# Shaping a minibinder for the Vibrio ribosomal subunit interface protein

The target is the ribosomal subunit interface protein from Vibrio.

Target sequence: MNITSKGITLIESMTTLINDRFEHLKGHSPDVENVSCHIIYHESYQEFECELSIHHDKKNLFAKERGSEFRHAMLRAFSAMEHQLDKQKTQHSMKHENHPKGLTPVIDGQE

Starting minibinder: QSPDALVAEVKRYMPKMSSRRLSNMGPAFPGDDPETGLRIMRAIARAFARRGDRRSARRMRRLARRRYRSVQ

Modelled complex:
Amino acid sequence: MNITSKGITLIESMTTLINDRFEHLKGHSPDVENVSCHIIYHESYQEFECELSIHHDKKNLFAKERGSEFRHAMLRAFSAMEHQLDKQKTQHSMKHENHPKGLTPVIDGQE
Amino acid sequence: QSPDALVAEVKRYMPKMSSRRLSNMGPAFPGDDPETGLRIMRAIARAFARRGDRRSARRMRRLARRRYRSVQ
Repeated sequence: MNITSKGITLIESMTTLINDRFEHLKGHSPDVENVSCHIIYHESYQEFECELSIHHDKKNLFAKERGSEFRHAMLRAFSAMEHQLDKQKTQHSMKHENHPKGLTPVIDGQE
Repeated sequence: QSPDALVAEVKRYMPKMSSRRLSNMGPAFPGDDPETGLRIMRAIARAFARRGDRRSARRMRRLARRRYRSVQ
């Protein structure tokens, strides 16, 4: 996992918390790859931002969340990523069940 | 990690931080433990005071009061 920051100094406790959430994410979806986490403090808005980027199931997924504190922004970003992974699994399953090559939808539903 | 350990860690990093980074660290740690967040912000305010930066120390103390009113 690659962890970077802008506008704030990352201390060990911050990176430990991020790595703990990453282990939770791997428990949810073991096949995640190329995970990166970028923590940004926006001084003008006094707001933390956490950006997550992962590769899973041949796709790049991205989550970005904000909060008034580091932990809030970070936890929301990991939660949003879990939801995207859940949605991807559902959409992937439905895509495999549909056989789009042999069916052309009737445009505008005219019968 | 214990609250005392986190406060000690932040204090260990303080001498290495510019005033800008030190100021930005203040709001980072309210988390689930407002008392620890307050302790950190007060330690940062004292660090600013030791540097002779009375304005930043005062600003940090005001921010702490605003964020942690329920524990003060």

Nothing here has been measured at the bench: every structure and every effect on binding is a computed prediction.

## The binder's second helix and its surroundings

The first trial puts glutamine in place of the binder's Arg21, which rests against the target's loop residues Gly7 and Ile8. Would this variant outcompete the starting design? Plausibly not; they are predicted to be evenly matched. Gln21 only grazes the target's Thr9, so neither arginine's charge nor its particular contacts seem essential. The starting sequence remains the working design, the one each new trial builds on.

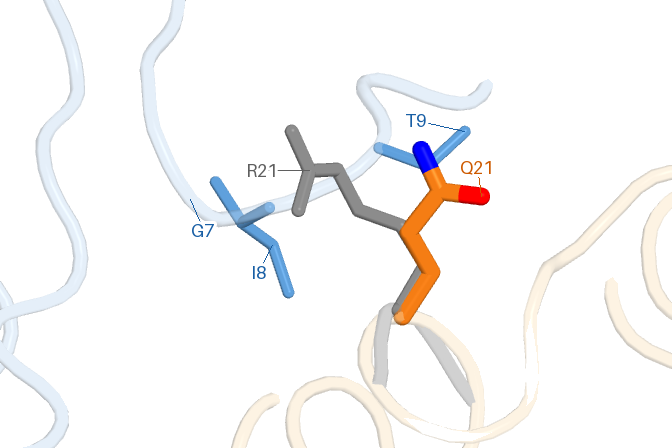
Glutamine (orange, the new side chain) in place of Arg21 (gray, the old one), with the target's Gly7, Ile8 and Thr9 in blue. In every panel, a dashed line is a polar contact in that particular model; the discussion ignores those that don't recur across predictions.

Thr36, in the binder's third helix, has no lasting contact with the target. Is complex formation favoured or disfavoured by serine in its place? Strongly disfavoured, in the prediction, and no reliable binding pose emerges. Interface contacts do not explain this, though the missing methyl group may matter to the binder's own fold.

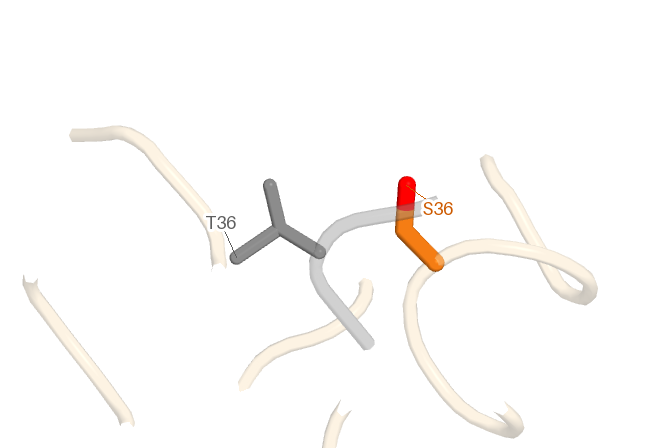
Serine in place of Thr36, with no target residue near enough to draw.

With tyrosine in place of Arg21, the residue lying against the target's Gly7 and Ile8, would the binder hold on more firmly? No, it is expected to hold far less firmly. The variant cannot be placed on the target with any certainty. Since glutamine is tolerated here, the trouble is probably the bulky, rigid ring rather than the lost charge.

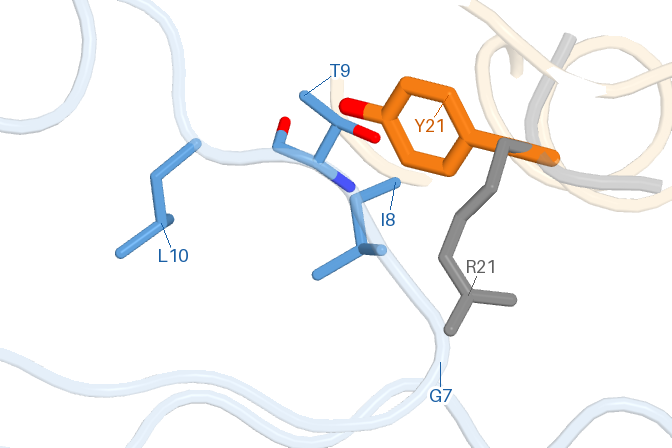
Tyrosine in place of Arg21, laid onto the earlier design's pose beside the target's Gly7, Ile8, Thr9 and Leu10.

One turn along the helix, the binder's Met25 nestles against the target's Ile8, Thr9 and Met14. How does isoleucine in its place alter recognition? Predicted recognition worsens sharply, leaving no trustworthy arrangement of the complex. Both residues are hydrophobic, but isoleucine branches close to the backbone, and this patch may need methionine's longer, more flexible reach.

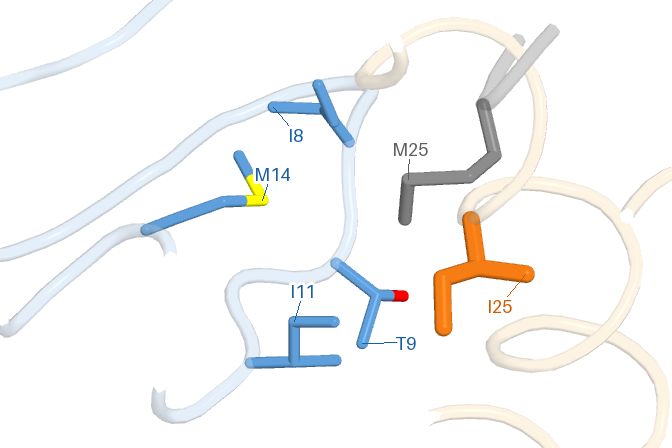
Isoleucine in place of Met25, with the target's Ile8, Thr9, Ile11 and Met14.

The binder's Ala28 touches the target's Phe48 and shares a backbone-to-backbone hydrogen bond with its Phe70. Would a variant with phenylalanine here outcompete the working design? No, it is predicted to lose by a wide margin, with no convincing way to dock. A backbone hydrogen bond requires the chains to come close, and a large ring probably holds them apart.

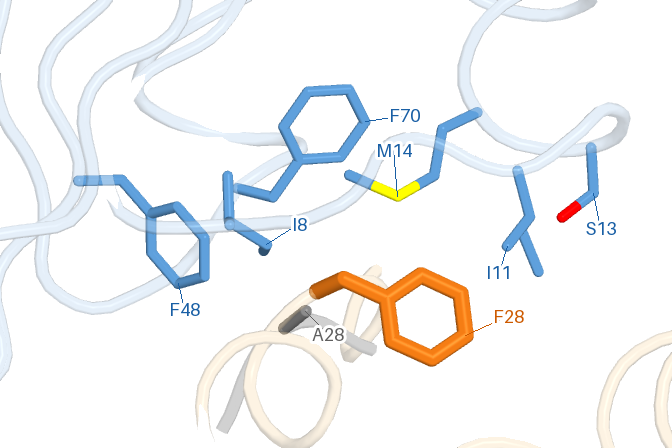
Phenylalanine in place of Ala28, among target residues including Ile8, Met14, Phe48 and Phe70.

Another trial puts glycine in place of the binder's Arg21, removing the side chain that meets the target's Gly7 and Ile8. Does that favour complex formation? No, the prediction disfavours it. Gly21 scarcely reaches the target's Thr9, although the binder's Asn24 now packs against Gly7. Glutamine makes similarly little contact at no apparent cost, so glycine's tendency to loosen a helix is the likelier cause.

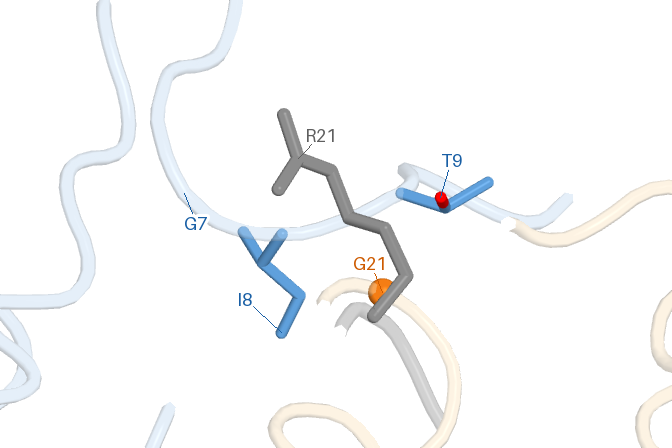
Glycine in place of Arg21, with the target's Gly7, Ile8 and Thr9.

In the loop after the second helix, the binder's Asp32 forms a salt bridge with the target's Arg71. Would threonine in its place give a firmer hold? No, the computed hold is weaker. Thr32 merely brushes Arg71, and the binder's Pro30 stops packing against the target's Glu69. A neutral side chain cannot replace the charge pair, which probably helps to tether this loop.

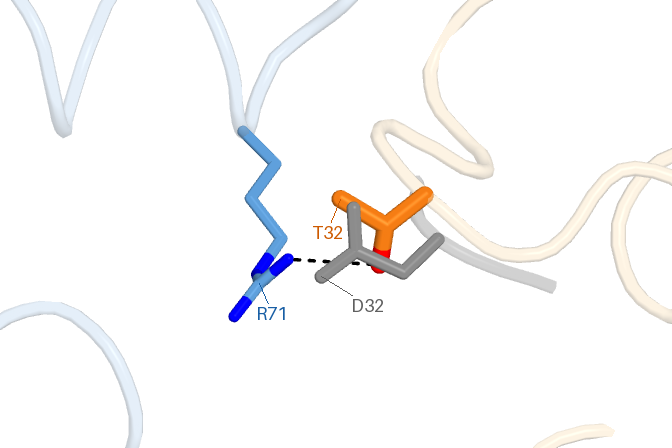
Threonine in place of Asp32, next to the target's Arg71.

Back on the helix, the binder's Asn24 hydrogen-bonds to the target's Gly7 backbone and to Glu43, while fitting against Tyr41 and Glu43. What does arginine in its place do to recognition? Modelled recognition becomes much worse, and the binder's position is left uncertain. Arginine could in principle pair with Glu43, but it is probably too long for a site where a compact amide links two target loops. The working design is still the starting sequence.

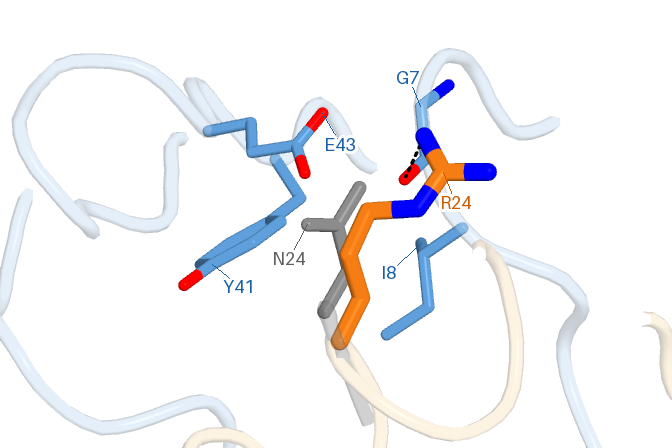
Arginine in place of Asn24, with the target's Gly7, Ile8, Tyr41 and Glu43.

## The fourth helix and the tail

Arg66, in the binder's fourth helix, just skims the target's Gln46. Would tyrosine in its place beat the working design? Plausibly not; the prediction puts them about level. Tyr66 makes no consistent target contact, and the binder's Pro30 loses its packing against the target's Glu69. Neither contact appears to count for much, and Arg66 stays.

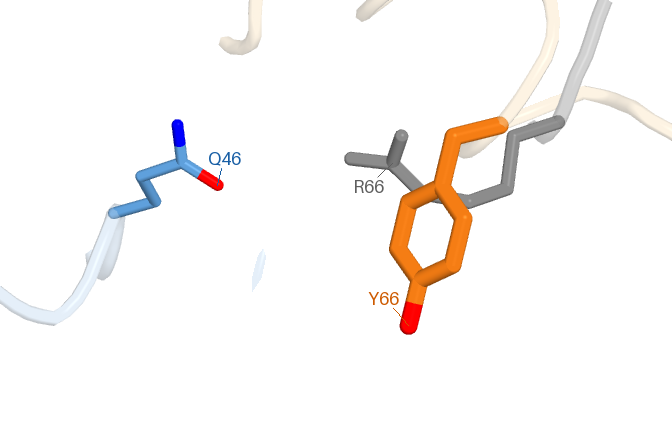
Tyrosine in place of Arg66, near the target's Gln46.

Val71 sits in the binder's tail without any regular contact with the target. Is the complex favoured or disfavoured by leucine in its place? Favoured, according to the prediction. Leu71 has no regular target contact either, so the interface offers no explanation, though an effect within the binder is possible. Leu71 joins the working design.

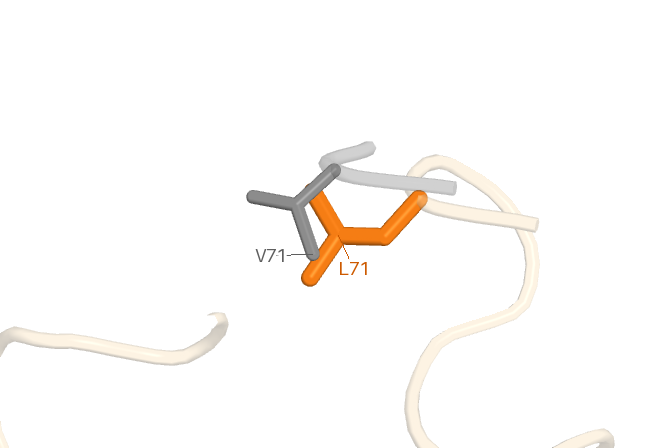
Leucine in place of Val71, with no target residue within drawing range.

## Where the second helix turns into a loop

The binder's loop residue Pro30 leans on the target's Glu69. Would isoleucine in its place tighten the grip? No, the predicted grip is far weaker. The binder shifts, and Ile30 lies against the target's Tyr41 and Phe48. The binder's Arg21 and Asn24 gain backbone hydrogen bonds with the target's Thr9, and Asn24 also meets Ile8. Meanwhile, the binder's Glu9 loses its packing against the target's Ile11 and Glu12 and its bond to the Glu12 backbone. The hydrophobic side chain may draw the loop toward the aromatic patch at the expense of more valuable contacts elsewhere.

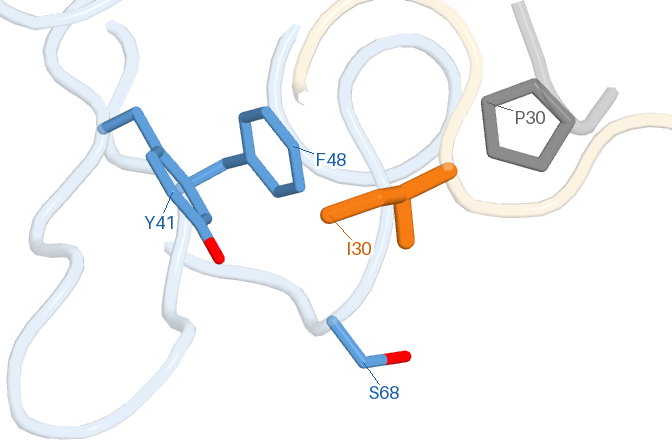
Isoleucine in place of Pro30, with the old binder laid onto the new pose near the target's Tyr41, Phe48 and Ser68.

How does recognition change with glycine in place of that same Pro30, the neighbour of the target's Glu69? It is predicted to improve. Gly30 hardly touches Glu69, and the binder's Arg21 loses some packing against the target's Thr9, so added contact is not the reason. Glycine may let the loop relax without offering a side chain that pulls it elsewhere, as isoleucine seems to. Gly30 is carried forward alongside Leu71.

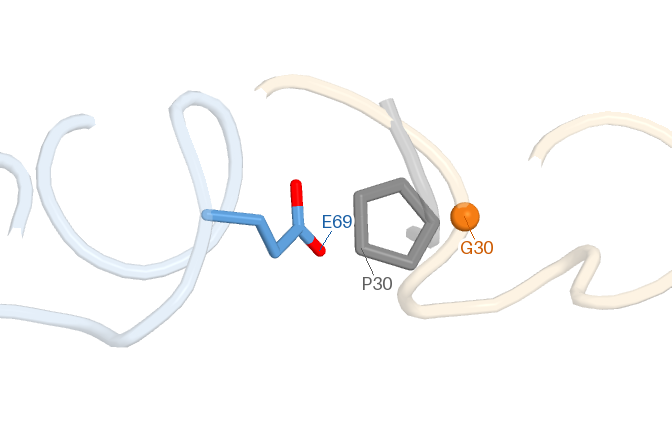
Glycine in place of Pro30, beside the target's Glu69.

Near the end of the second helix, the binder's Pro27 sits against Tyr41 and Phe48 on the target's strands. Would a variant with methionine here outcompete the working design? Yes, the prediction suggests it would. Met27 keeps the contact with Tyr41 but not Phe48, and the binder's Arg67 gives up a hydrogen bond to the target's Ser68 backbone. These losses do not explain a gain; methionine may fit Tyr41 better, or removing proline may ease the helix. Met27 enters the working design.

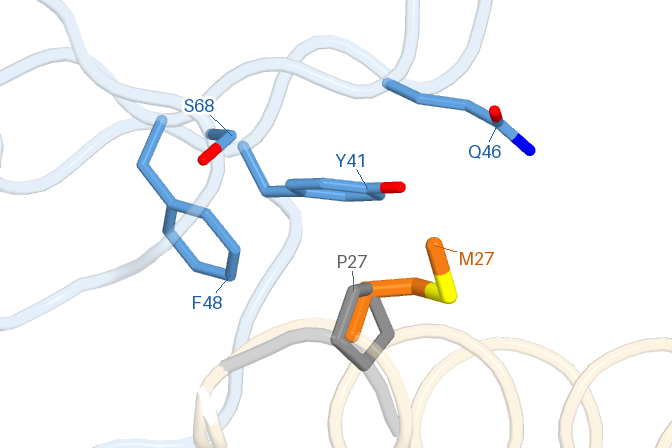
Methionine in place of Pro27, with the target's Tyr41, Gln46, Phe48 and Ser68.

## Helix positions around the interface

Ser19, early in the binder's second helix, does not regularly touch the target. Does asparagine in its place favour or disfavour complex formation? Neither; predicted formation is essentially unaffected. Asn19 also stays out of the interface, where exchanging small polar residues probably matters little. Ser19 is retained.

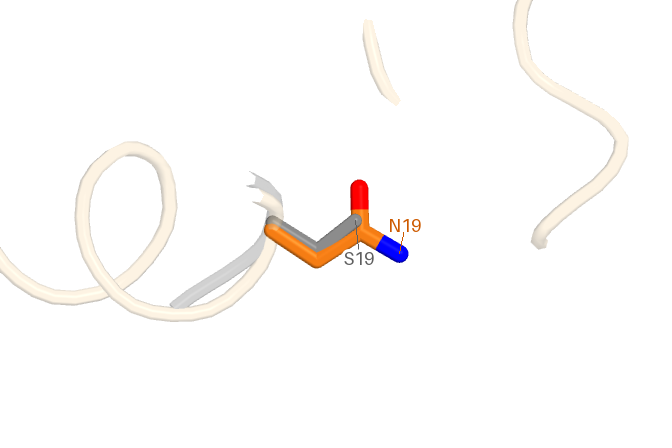
Asparagine in place of Ser19, with no target residue close enough to show.

Leu63, in the binder's fourth helix, likewise lacks a persistent target contact. Would the binder hold on more firmly with isoleucine there? No, it is expected to hold about as firmly as before. Ile63 gains no stable contact, and the fold seems to accept either hydrophobic shape. The working design keeps Leu63.

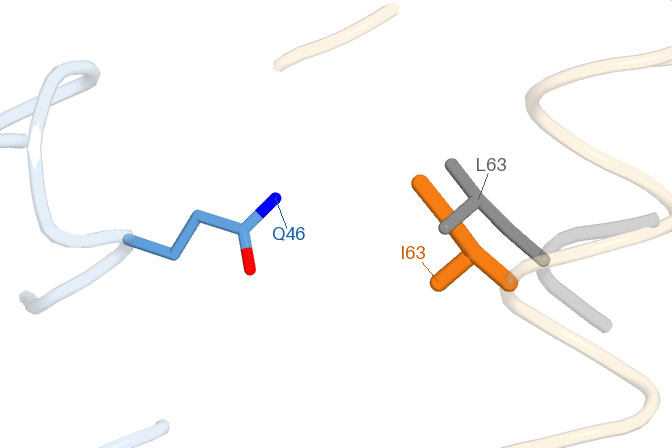
Isoleucine in place of Leu63, with the target's Gln46.

## The first helix and the loop after it

Glu9, in the binder's first helix, lies along the target's Ile11, Glu12 and Ser13. It hydrogen-bonds to the backbone of Glu12 and Ser13 and to the Ser13 side chain, but also sits near Glu12's negative charge. How does threonine in its place affect recognition? Computed recognition deteriorates badly, and no dependable pose remains. Threonine removes the possible repulsion, but is probably too short to make those bonds at the start of the target's helix.

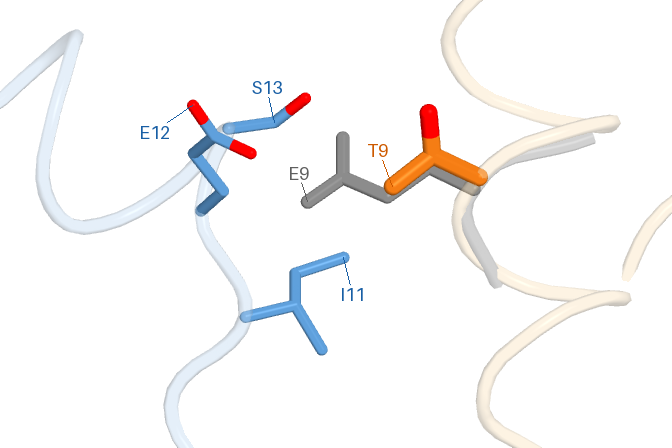
Threonine in place of Glu9, laid onto the earlier design's pose by the target's Ile11, Glu12 and Ser13.

In the following loop, the binder's Met17 rests on the target's Thr9. Would a variant with aspartate in its place win out over the working design? No, it is predicted to fall far behind. Asp17 makes only glancing contact with Thr9, the binder's Arg21 comes away from the target's Gly7, and its Asp32 loses the salt bridge to Arg71. The binder's Met25 gains contact with the target's Ile11 and its Arg67 regains the Ser68 backbone bond, but these do not compensate. A short, charged residue replacing a hydrophobic one seems to disturb the fit well beyond its own site, and Met17 stays.

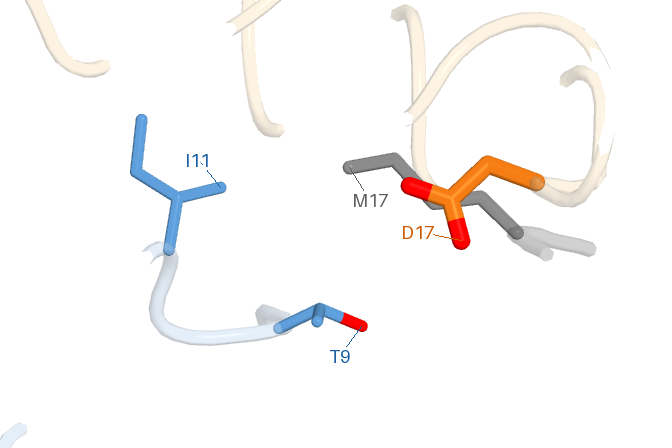
Aspartate in place of Met17, with the target's Thr9 and Ile11.

## What this target wants from a binder

The best design has methionine in place of Pro27, glycine in place of Pro30 and leucine in place of Val71. It is predicted to bind far better than the starting design, and its interface is modelled with confidence.

Final sequence: QSPDALVAEVKRYMPKMSSRRLSNMGMAFGGDDPETGLRIMRAIARAFARRGDRRSARRMRRLARRRYRSLQ

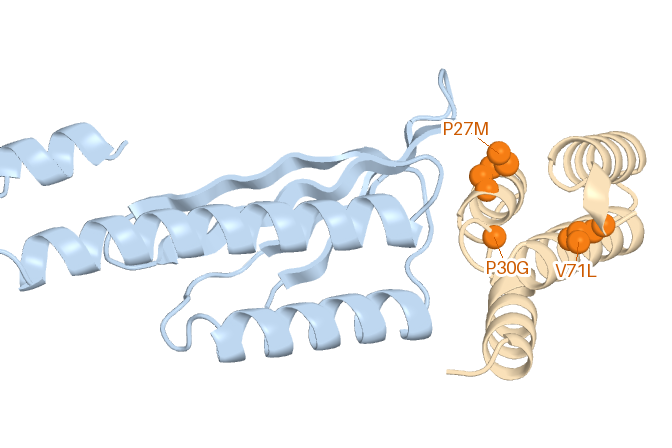
The whole final complex, with the target in pale blue, the binder in pale orange and the side chains that differ from the start as orange spheres.

The predictions favour closely fitted hydrophobic contacts. The binder's flexible Met17 meets the target's Thr9, Met25 covers Ile8, Thr9 and Met14, and small Ala28 sits against Phe48 while bonding to the Phe70 backbone. The binder's Tyr13 and Phe29 also touch the target's Ile11, though no trial tests them.

They also favour specific polar partners: a long acidic side chain at binder position 9 for the start of the target's helix, a compact amide at 24 between the target's Gly7 and Glu43, and a negative charge at 32 for its Arg71. Methionine at 27, against the target's Tyr41, and glycine at 30 are both preferred to proline. Leucine at 71 helps for reasons the contacts do not reveal.

The replacements that the predictions argue against are added bulk at binder positions 24 and 28, isoleucine at 25 or 30, threonine at 9 or 32, and aspartate at 17. Position 21 accepts arginine or glutamine, both flexible and comfortable in a helix, but fares worse with glycine and much worse with tyrosine. Positions 19, 63 and 66 tolerate the replacements tried, yet Thr36 is worth keeping: even without a lasting target contact, its change to serine carries a large predicted cost.